# Reading side-chain swaps in a minibinder against OHCU decarboxylase

The target, 2-oxo-4-hydroxy-4-carboxy-5-ureidoimidazoline (OHCU) decarboxylase from Hyphomicrobiales: MTPRLITEFNALPGGDFAAALAPVWENAGWVAEEVSMGRPFASAAELHEAMLALVKALPEEELLAFLNRHPDLGGADVRAGRVTVESDAEQSSIRLNALTPEQIAEWDGLNASYKARFGFPFILCVRRHHQASALAAIRARLNGTPEGELEAALQEIAWITRYRLADRIADHGIAGL

The starting binder, 63 residues long: MSRFRLKNPKVIRFLIRNLRRHLAALARQARDSDDPEVREIIAAVIERIEELAERLREAEREQ

The two are predicted to dock like this:
Amino acid sequence: MTPRLITEFNALPGGDFAAALAPVWENAGWVAEEVSMGRPFASAAELHEAMLALVKALPEEELLAFLNRHPDLGGADVRAGRVTVESDAEQSSIRLNALTPEQIAEWDGLNASYKARFGFPFILCVRRHHQASALAAIRARLNGTPEGELEAALQEIAWITRYRLADRIADHGIAGL
Amino acid sequence: MSRFRLKNPKVIRFLIRNLRRHLAALARQARDSDDPEVREIIAAVIERIEELAERLREAEREQ
Repeated sequence: MTPRLITEFNALPGGDFAAALAPVWENAGWVAEEVSMGRPFASAAELHEAMLALVKALPEEELLAFLNRHPDLGGADVRAGRVTVESDAEQSSIRLNALTPEQIAEWDGLNASYKARFGFPFILCVRRHHQASALAAIRARLNGTPEGELEAALQEIAWITRYRLADRIADHGIAGL
Repeated sequence: MSRFRLKNPKVIRFLIRNLRRHLAALARQARDSDDPEVREIIAAVIERIEELAERLREAEREQ
């Protein structure tokens, strides 16, 4: 995938803008639809900040529903390829789609424990990890507080979506932007 | 459909603030350059700010 200029995204018709950036947010194309109202953006970072502001402004019930649309890390849907192209590429990069039976049992148990305790799946930006550090992360975060884990999940989503935007947007804009 | 999500006044004010920063930068660029594309962008940013300002008034009335 070749990144396009931020100025190209700013110039797209609203429907084309939304379609091009819908994959950035896991099953939440509305984020790209709504953020279109804030164009023009000077950079991927500014666009990302606006998108994140929209998501963080959701009522708690809608925020939890949004979190619950994310797949389990190394879970059955990942192993079966029943996830978005973006999530599949990310989890495959550290071989979470190719776990041994022992690793499957461990991840399934940890994911179930996390979800039972916090009410949403364990979310991690796997581009920042390898298998061992991802496993250490879920073990450590199982000890977190509900408020702390909600903040951690949002921070991880911020990193995930920042990488996905960087895959798509080059920041060579119009002079002065 | 997500049409109701852009109803939080804090988010709308944030978007307006960003666009006003861009408008100031574009105004400076227009003084240094006679580029018709810059004039078109300025007009579009002003229109967007006005649209968001109307949305903000509606959101504040619903508060």

The site centred on two target helices and the loop joining them. Met37, Gly38, Pro40, Ala50 and Leu54 offered a mostly nonpolar surface, bordered by the acidic Glu34, Glu46, Glu49 and Glu62. The binder laid its first helix across this surface, while its N-terminal loop and second helix both reached target Met37.

All structures and binding outcomes here were predicted by a model, and none was measured. Each design was made from the best one so far, which I call the reference, and compared with it.

## 1. Arg3Lys

With Arg3Lys, the binder was predicted to bind about as before. In the binder's N-terminal loop, Arg3 had only grazed target Glu34, and lysine found no lasting partner. Binder Arg5 also lost its contacts with target Trp30, Leu58 and Glu62 at no evident cost, suggesting that they contributed little. The swap was not kept.

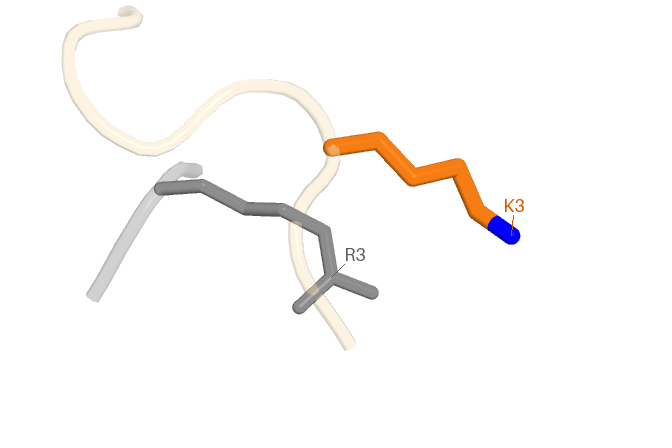
Arg3Lys, with the old side chain in gray and the new in orange; target residues, blue in close-ups, were too distant to draw here. These views use one predicted model apiece and draw its polar contacts as dashes; the text counts only contacts that most of the models share.

## 2. Asn18Gln

According to the prediction, Asn18Gln made the binder better at holding the target. Both amides rested against target Glu46 from the first helix. Elsewhere, binder Arg48 gained a hydrogen bond to the backbone of target Arg39, while binder Arg5 and Arg21 lost their salt bridges. Glutamine's extra methylene may have let the helices settle differently, though the local contacts did not explain the gain. This became the reference.

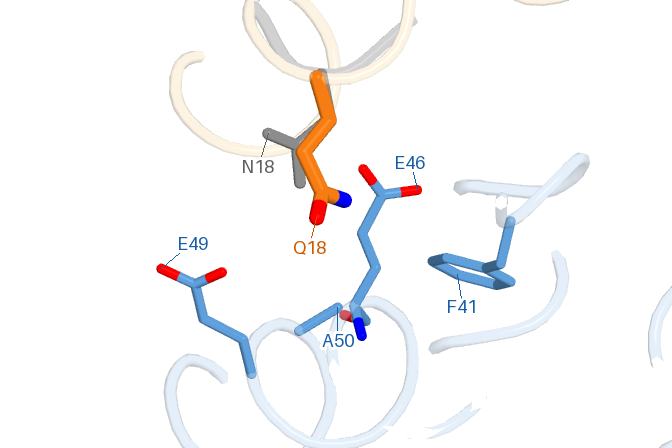
Asn18Gln beside target Phe41, Glu46, Glu49 and Ala50.

## 3. Leu19Ile

The Leu19Ile variant showed far poorer predicted binding. Leu19, in the binder's first helix, had leaned on target Pro40, but with isoleucine the binder could not be placed reliably. Isoleucine branches right next to the backbone, and that bulk may have fitted badly where the helix met the target loop. The reference kept its leucine.

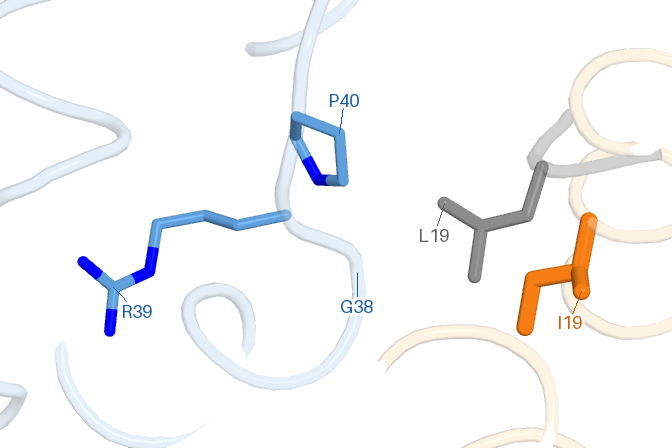
Leu19Ile laid onto the earlier pose, with target Gly38, Arg39 and Pro40.

## 4. Ser2His and Gln29Ser

Carrying Ser2His and Gln29Ser, the binder underperformed the reference in the model. Loop position 2 went from brushing target Trp30, Glu33 and Glu34 to brushing only Glu34. In the first helix, Ser29 just reached target Gly176, where glutamine had had no stable partner. Such faint contacts did not account for the loss or single out either swap, and both were dropped.

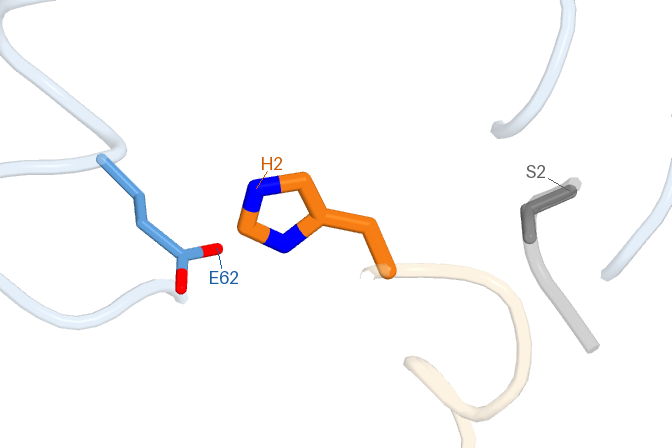
Ser2His near target Glu62, with the old binder laid onto the new pose.

## 5. Phe4His and Leu19Lys

Together, Phe4His and Leu19Lys increased the binder's predicted affinity. His4 settled against target Trp30 and Glu34, whereas phenylalanine had held nothing steadily. Lys19 replaced leucine's nonpolar contact on target Pro40 with hydrogen bonds to the backbone of Gly38 and Pro40, packing against Gly38 and a salt bridge to Glu46. Binder Leu15 and Gln18 also gained contacts with target Ala50 and Phe41, respectively.

Exposed loop carbonyls next to a carboxylate make a natural home for a lysine amine. That made Lys19 the more plausible contributor, but neither swap was tried alone. Both went into the reference.

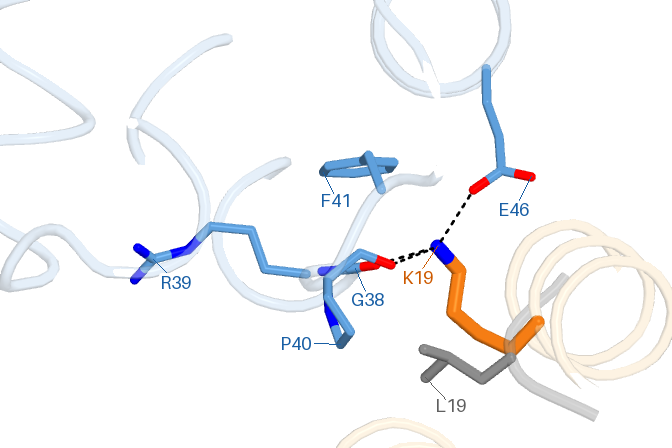
Leu19Lys among target Gly38, Arg39, Pro40, Phe41 and Glu46.

## 6. Leu15Phe

For Leu15Phe, the computed verdict was a gain. From the first helix, leucine had touched target Gly38 and Ala50. Phenylalanine kept both and added Val35, Met37 and Leu54. Small residues like glycine and alanine leave hollows in a surface, and the ring probably filled this one more completely. Binder Phe14 let go of target Ala50, and Gln18 of target Phe41, but the swap was carried forward.

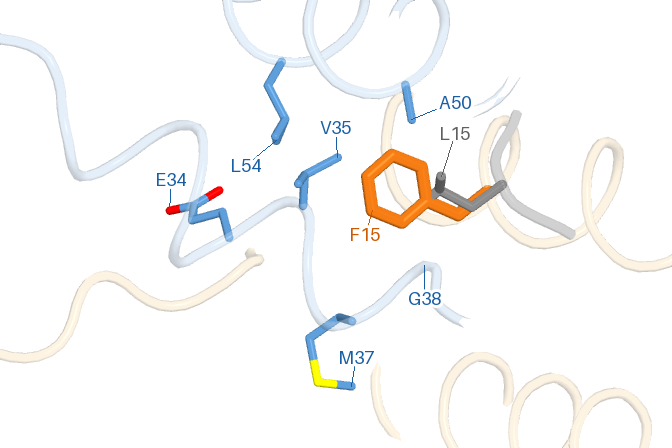
Leu15Phe with target Glu34, Val35, Met37, Gly38, Ala50 and Leu54.

## 7. Arg21Tyr

After Arg21Tyr, the binder was expected to bind about as readily as before. This first-helix arginine only skimmed target Glu49, and tyrosine made no persistent contact. The position seemed too peripheral for an aromatic ring to help, so the reference stood.

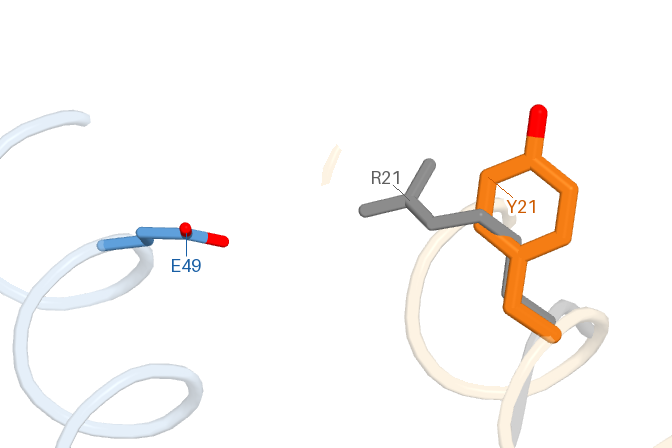
Arg21Tyr near target Glu49.

## 8. His4Val and Arg55Phe

By the prediction, His4Val with Arg55Phe left the binder no better or worse at holding the target. Loop position 4 shifted from target Trp30 and Glu34 to Glu33, Glu34 and Met37. In the second helix, Phe55 lay against target Met37, which arginine had touched only lightly. The extra nonpolar contact may have been too exposed to pay off. Neither swap was kept.

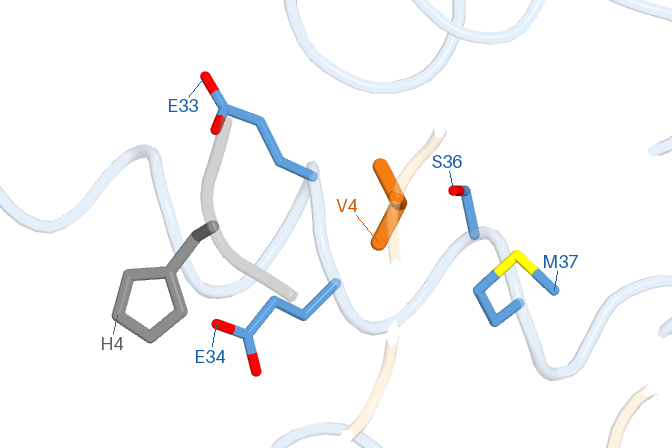
His4Val with target Glu33, Glu34, Ser36 and Met37, the old binder overlaid on the new pose.

## 9. Arg5Trp

The Arg5Trp variant showed much poorer binding in the model. Locally it looked attractive: where the loop arginine had grazed target Glu34, tryptophan lay against Glu34 and Met37 and made a backbone hydrogen bond to Glu34. Along the first helix, however, Val11 lost target Leu54, Lys19 lost its packing against target Gly38, and His22 lost its hydrogen bond to target Pro40.

Accommodating the indole may have unseated that helix, and a new salt bridge from binder Arg21 to target Glu49 did not compensate. Arg5 stayed.

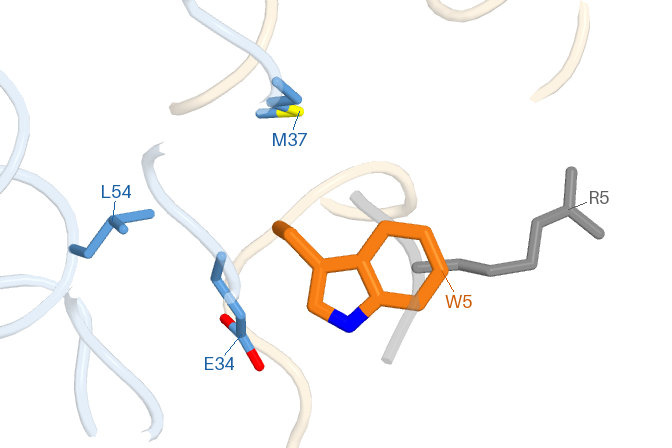
Arg5Trp with target Glu34, Met37 and Leu54, the old binder overlaid on the new pose.

## 10. His22Tyr

With His22Tyr, the binder was predicted to outperform the reference. This first-helix histidine had touched target Pro40 and Ala42 and hydrogen-bonded to the Pro40 backbone. Tyrosine gave up the bond but covered Pro40, Phe41 and Ala42. Nonpolar coverage of this loop was apparently worth more than the hydrogen bond. Tyr22 joined the reference.

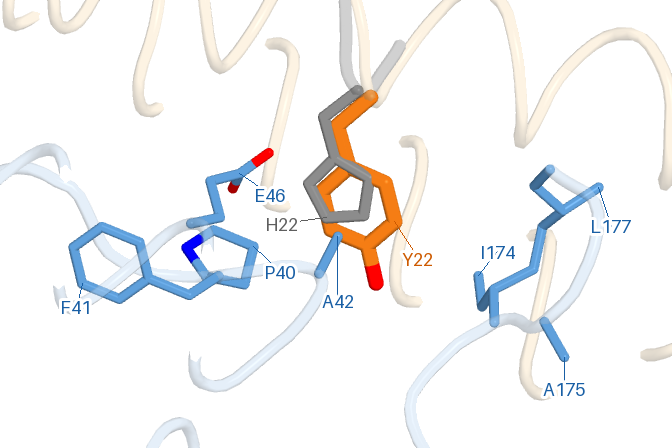
His22Tyr beside target Pro40, Phe41, Ala42, Glu46, Ile174 and Leu177.

## 11. Phe15Trp

The Phe15Trp swap sharply decreased the binder's computed affinity. Phenylalanine had nestled among target Val35, Met37, Gly38, Ala50 and Leu54, whereas the tryptophan variant had no trustworthy bound arrangement. Taken with leucine, this suggested a hollow with a size limit, underfilled by leucine and overfilled by an indole. Phe15 was retained.

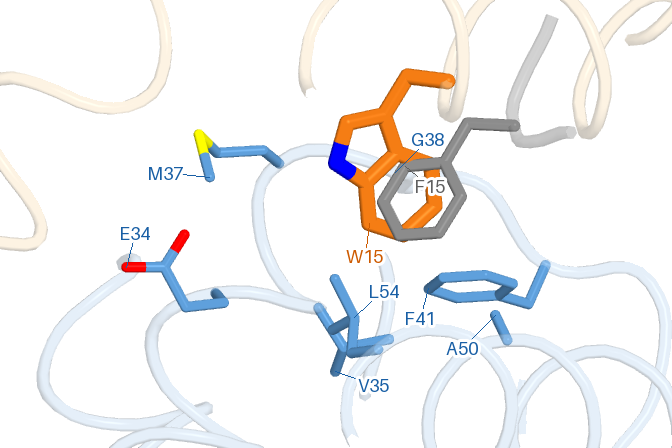
Phe15Trp among target Val35, Met37, Gly38, Phe41, Ala50 and Leu54.

## 12. Leu6Tyr and Tyr22Arg

For Leu6Tyr with Tyr22Arg, the predicted verdict was a large loss. Loop position 6 touched target Met37 either way. Arg22 kept target Ala42 and reached Leu177 but abandoned Pro40 and Phe41. Binder Phe15, Lys19 and Val45 also lost packing, despite new polar contacts from Gln18 and Arg21 to target Glu49. Uncovering the target loop was a plausible cause, although Tyr6 could not be excluded. Both swaps were discarded.

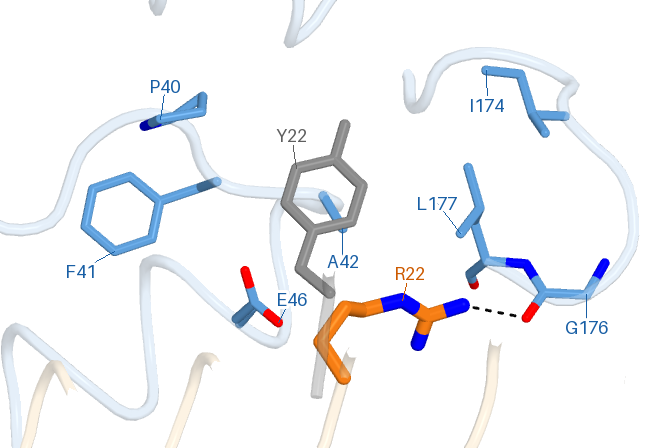
Tyr22Arg with target Pro40, Phe41, Ala42, Glu46, Ile174 and Leu177.

## 13. His4Asn

With His4Asn, the modelled binder bound much as before. In the current reference, His4 hydrogen-bonded to target Glu62, while asparagine merely brushed target Glu34. A hydrogen bond at an interface's rim competes with water, which may be why it was dispensable. The reference was unchanged.

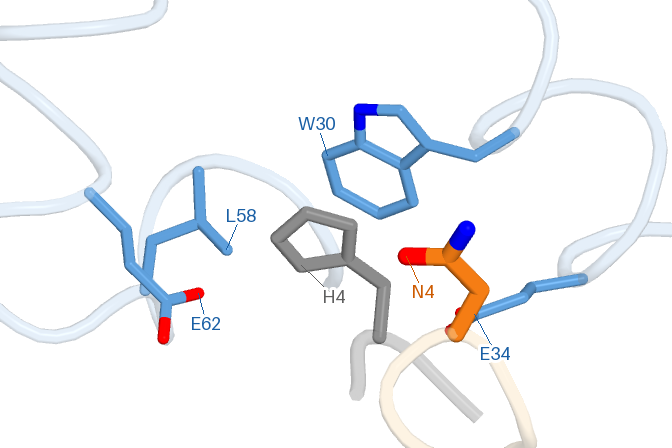
His4Asn near target Trp30, Glu34, Leu58 and Glu62.

## 14. Arg55Asn

According to the model, Arg55Asn made little difference to the binder's hold on the target. Arginine had rested on target Met37 from the second helix, and the shorter asparagine lost that contact. This suggested that position 55 bore little load. The swap was not adopted.

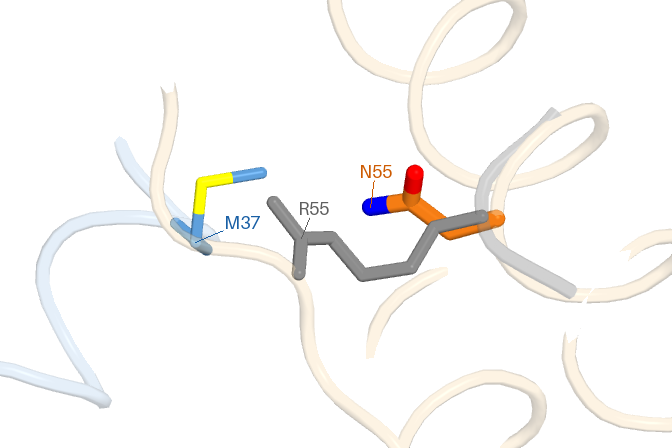
Arg55Asn near target Met37.

## 15. Tyr22Leu

The Tyr22Leu variant showed essentially unchanged predicted binding. Leucine kept target Ala42 and traded Pro40 and Phe41 for Ile174, while binder Leu26 picked up target Leu177. Neither an aromatic ring nor contact with Pro40 therefore seemed essential at position 22, provided other hydrophobic packing took over. Tyr22 remained in the reference.

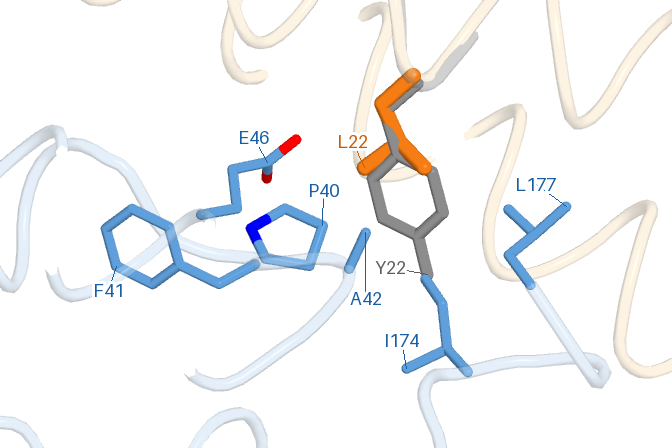
Tyr22Leu with target Pro40, Phe41, Ala42, Glu46, Ile174 and Leu177.

## 16. His4Arg

With His4Arg, the binder performed like the reference in the prediction. Arginine turned the hydrogen bond to target Glu62 into a salt bridge and lay along target Trp30 and Glu34. Adding contacts here mattered as little as removing them, perhaps because pinning down a flexible side chain has its own cost. His4 stayed.

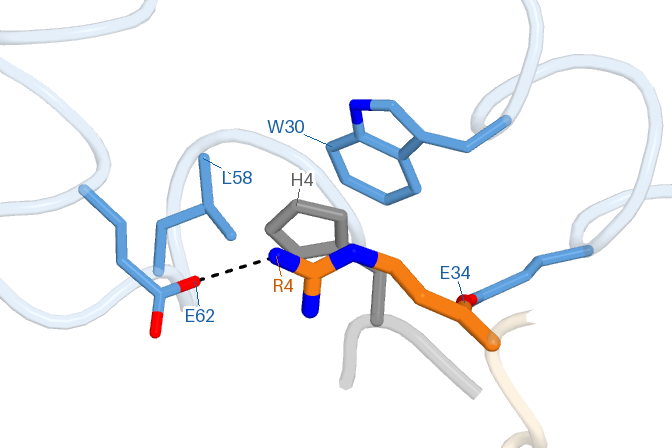
His4Arg beside target Trp30, Glu34, Leu58 and Glu62.

## 17. Ala44Lys

The Ala44Lys swap did not appreciably alter predicted affinity. From the second helix, both residues made only glancing contact with target Pro40. The added charge found no acidic partner, and it was not carried forward.

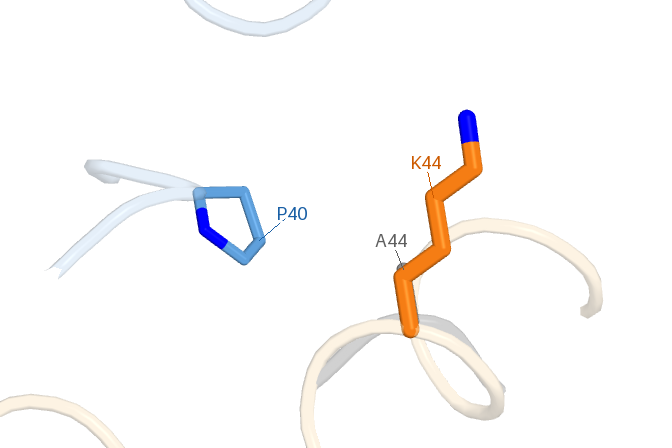
Ala44Lys near target Pro40.

## 18. Gln18Arg and Glu51Asn

For Gln18Arg with Glu51Asn, the computed verdict was a heavy loss. Binder Gln18 had lain against target Glu46 and hydrogen-bonded to its backbone, while Glu51 in the second helix had no regular target partner. The variant could not be docked with any confidence. I would suspect crowding by arginine, or repulsion from the binder's adjacent Lys19, but the paired swaps left that unproven. Neither was kept.

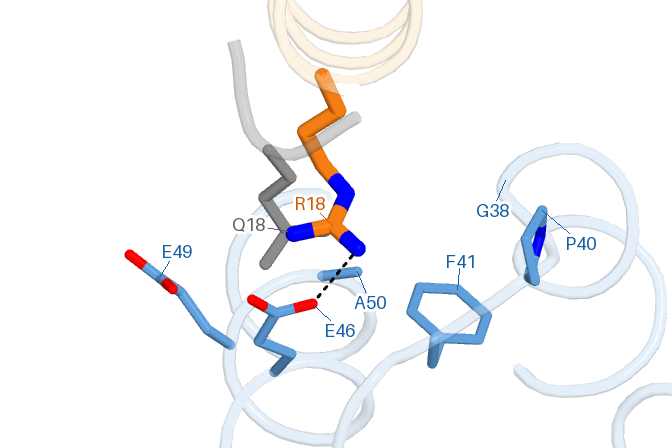
Gln18Arg with target Gly38, Pro40, Phe41, Glu46, Glu49 and Ala50.

## 19. Glu51Asp

After Glu51Asp, the binder was predicted to bind about as before. Neither acid engaged the target consistently, so shortening the side chain probably had little to disturb. Binder Phe15 lost its contact with target Met37 without a clear penalty. The reference stood.

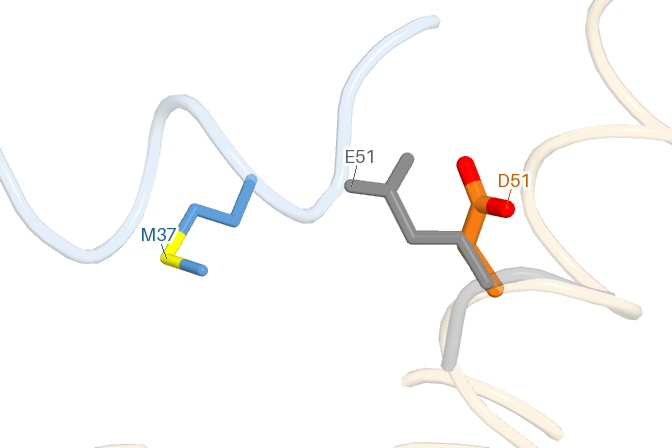
Glu51Asp near target Met37.

## What the predictions favored

The best binder was design 10, which carried Phe4His, Leu15Phe, Asn18Gln, Leu19Lys and His22Tyr. It was predicted to bind far better than the start, with a confidently modelled interface.

Its sequence: MSRHRLKNPKVIRFFIRQKRRYLAALARQARDSDDPEVREIIAAVIERIEELAERLREAEREQ

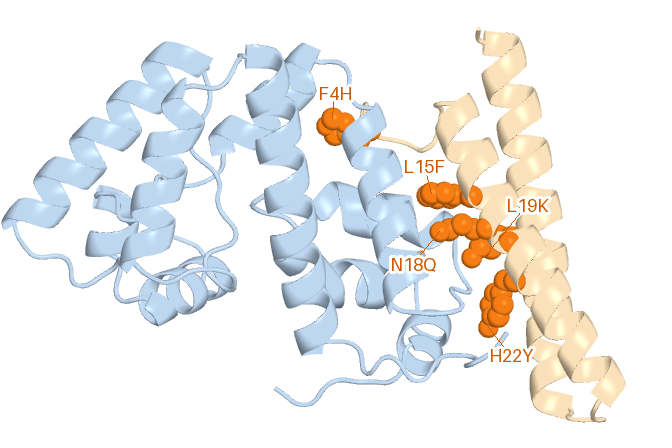
The final complex, with the target in pale blue, the binder in pale orange and side chains that differ from the start as orange spheres.

The predictions favored an interface carried by the binder's first helix. Position 15 did best with phenylalanine, sized for the hollow around target Gly38 and Ala50. Position 18 favored glutamine against target Glu46. Lysine at 19, though introduced only alongside His4, tied the target's loop backbone to Glu46. Position 22 favored a large, uncharged side chain, either tyrosine or leucine, near target Ala42. In support, binder Val11 and Phe14 lay along the target helix bearing Ala53 and Leu54, while binder Leu6, Val45, Arg48 and Leu52 lined the stretch around target Met37 and Pro40. None of these supporting residues was tested alone.

The predictions disfavored tryptophan at binder positions 5 and 15 and isoleucine at 19. Arginine at 18 or 22 was also suspect, though each came with a second swap. The swaps tried at 3, 21, 44 and 55, and the single swaps at 4 and 51, changed little, so the modelled target rewarded a good fit at the centre of the site more than extra contacts at its rim.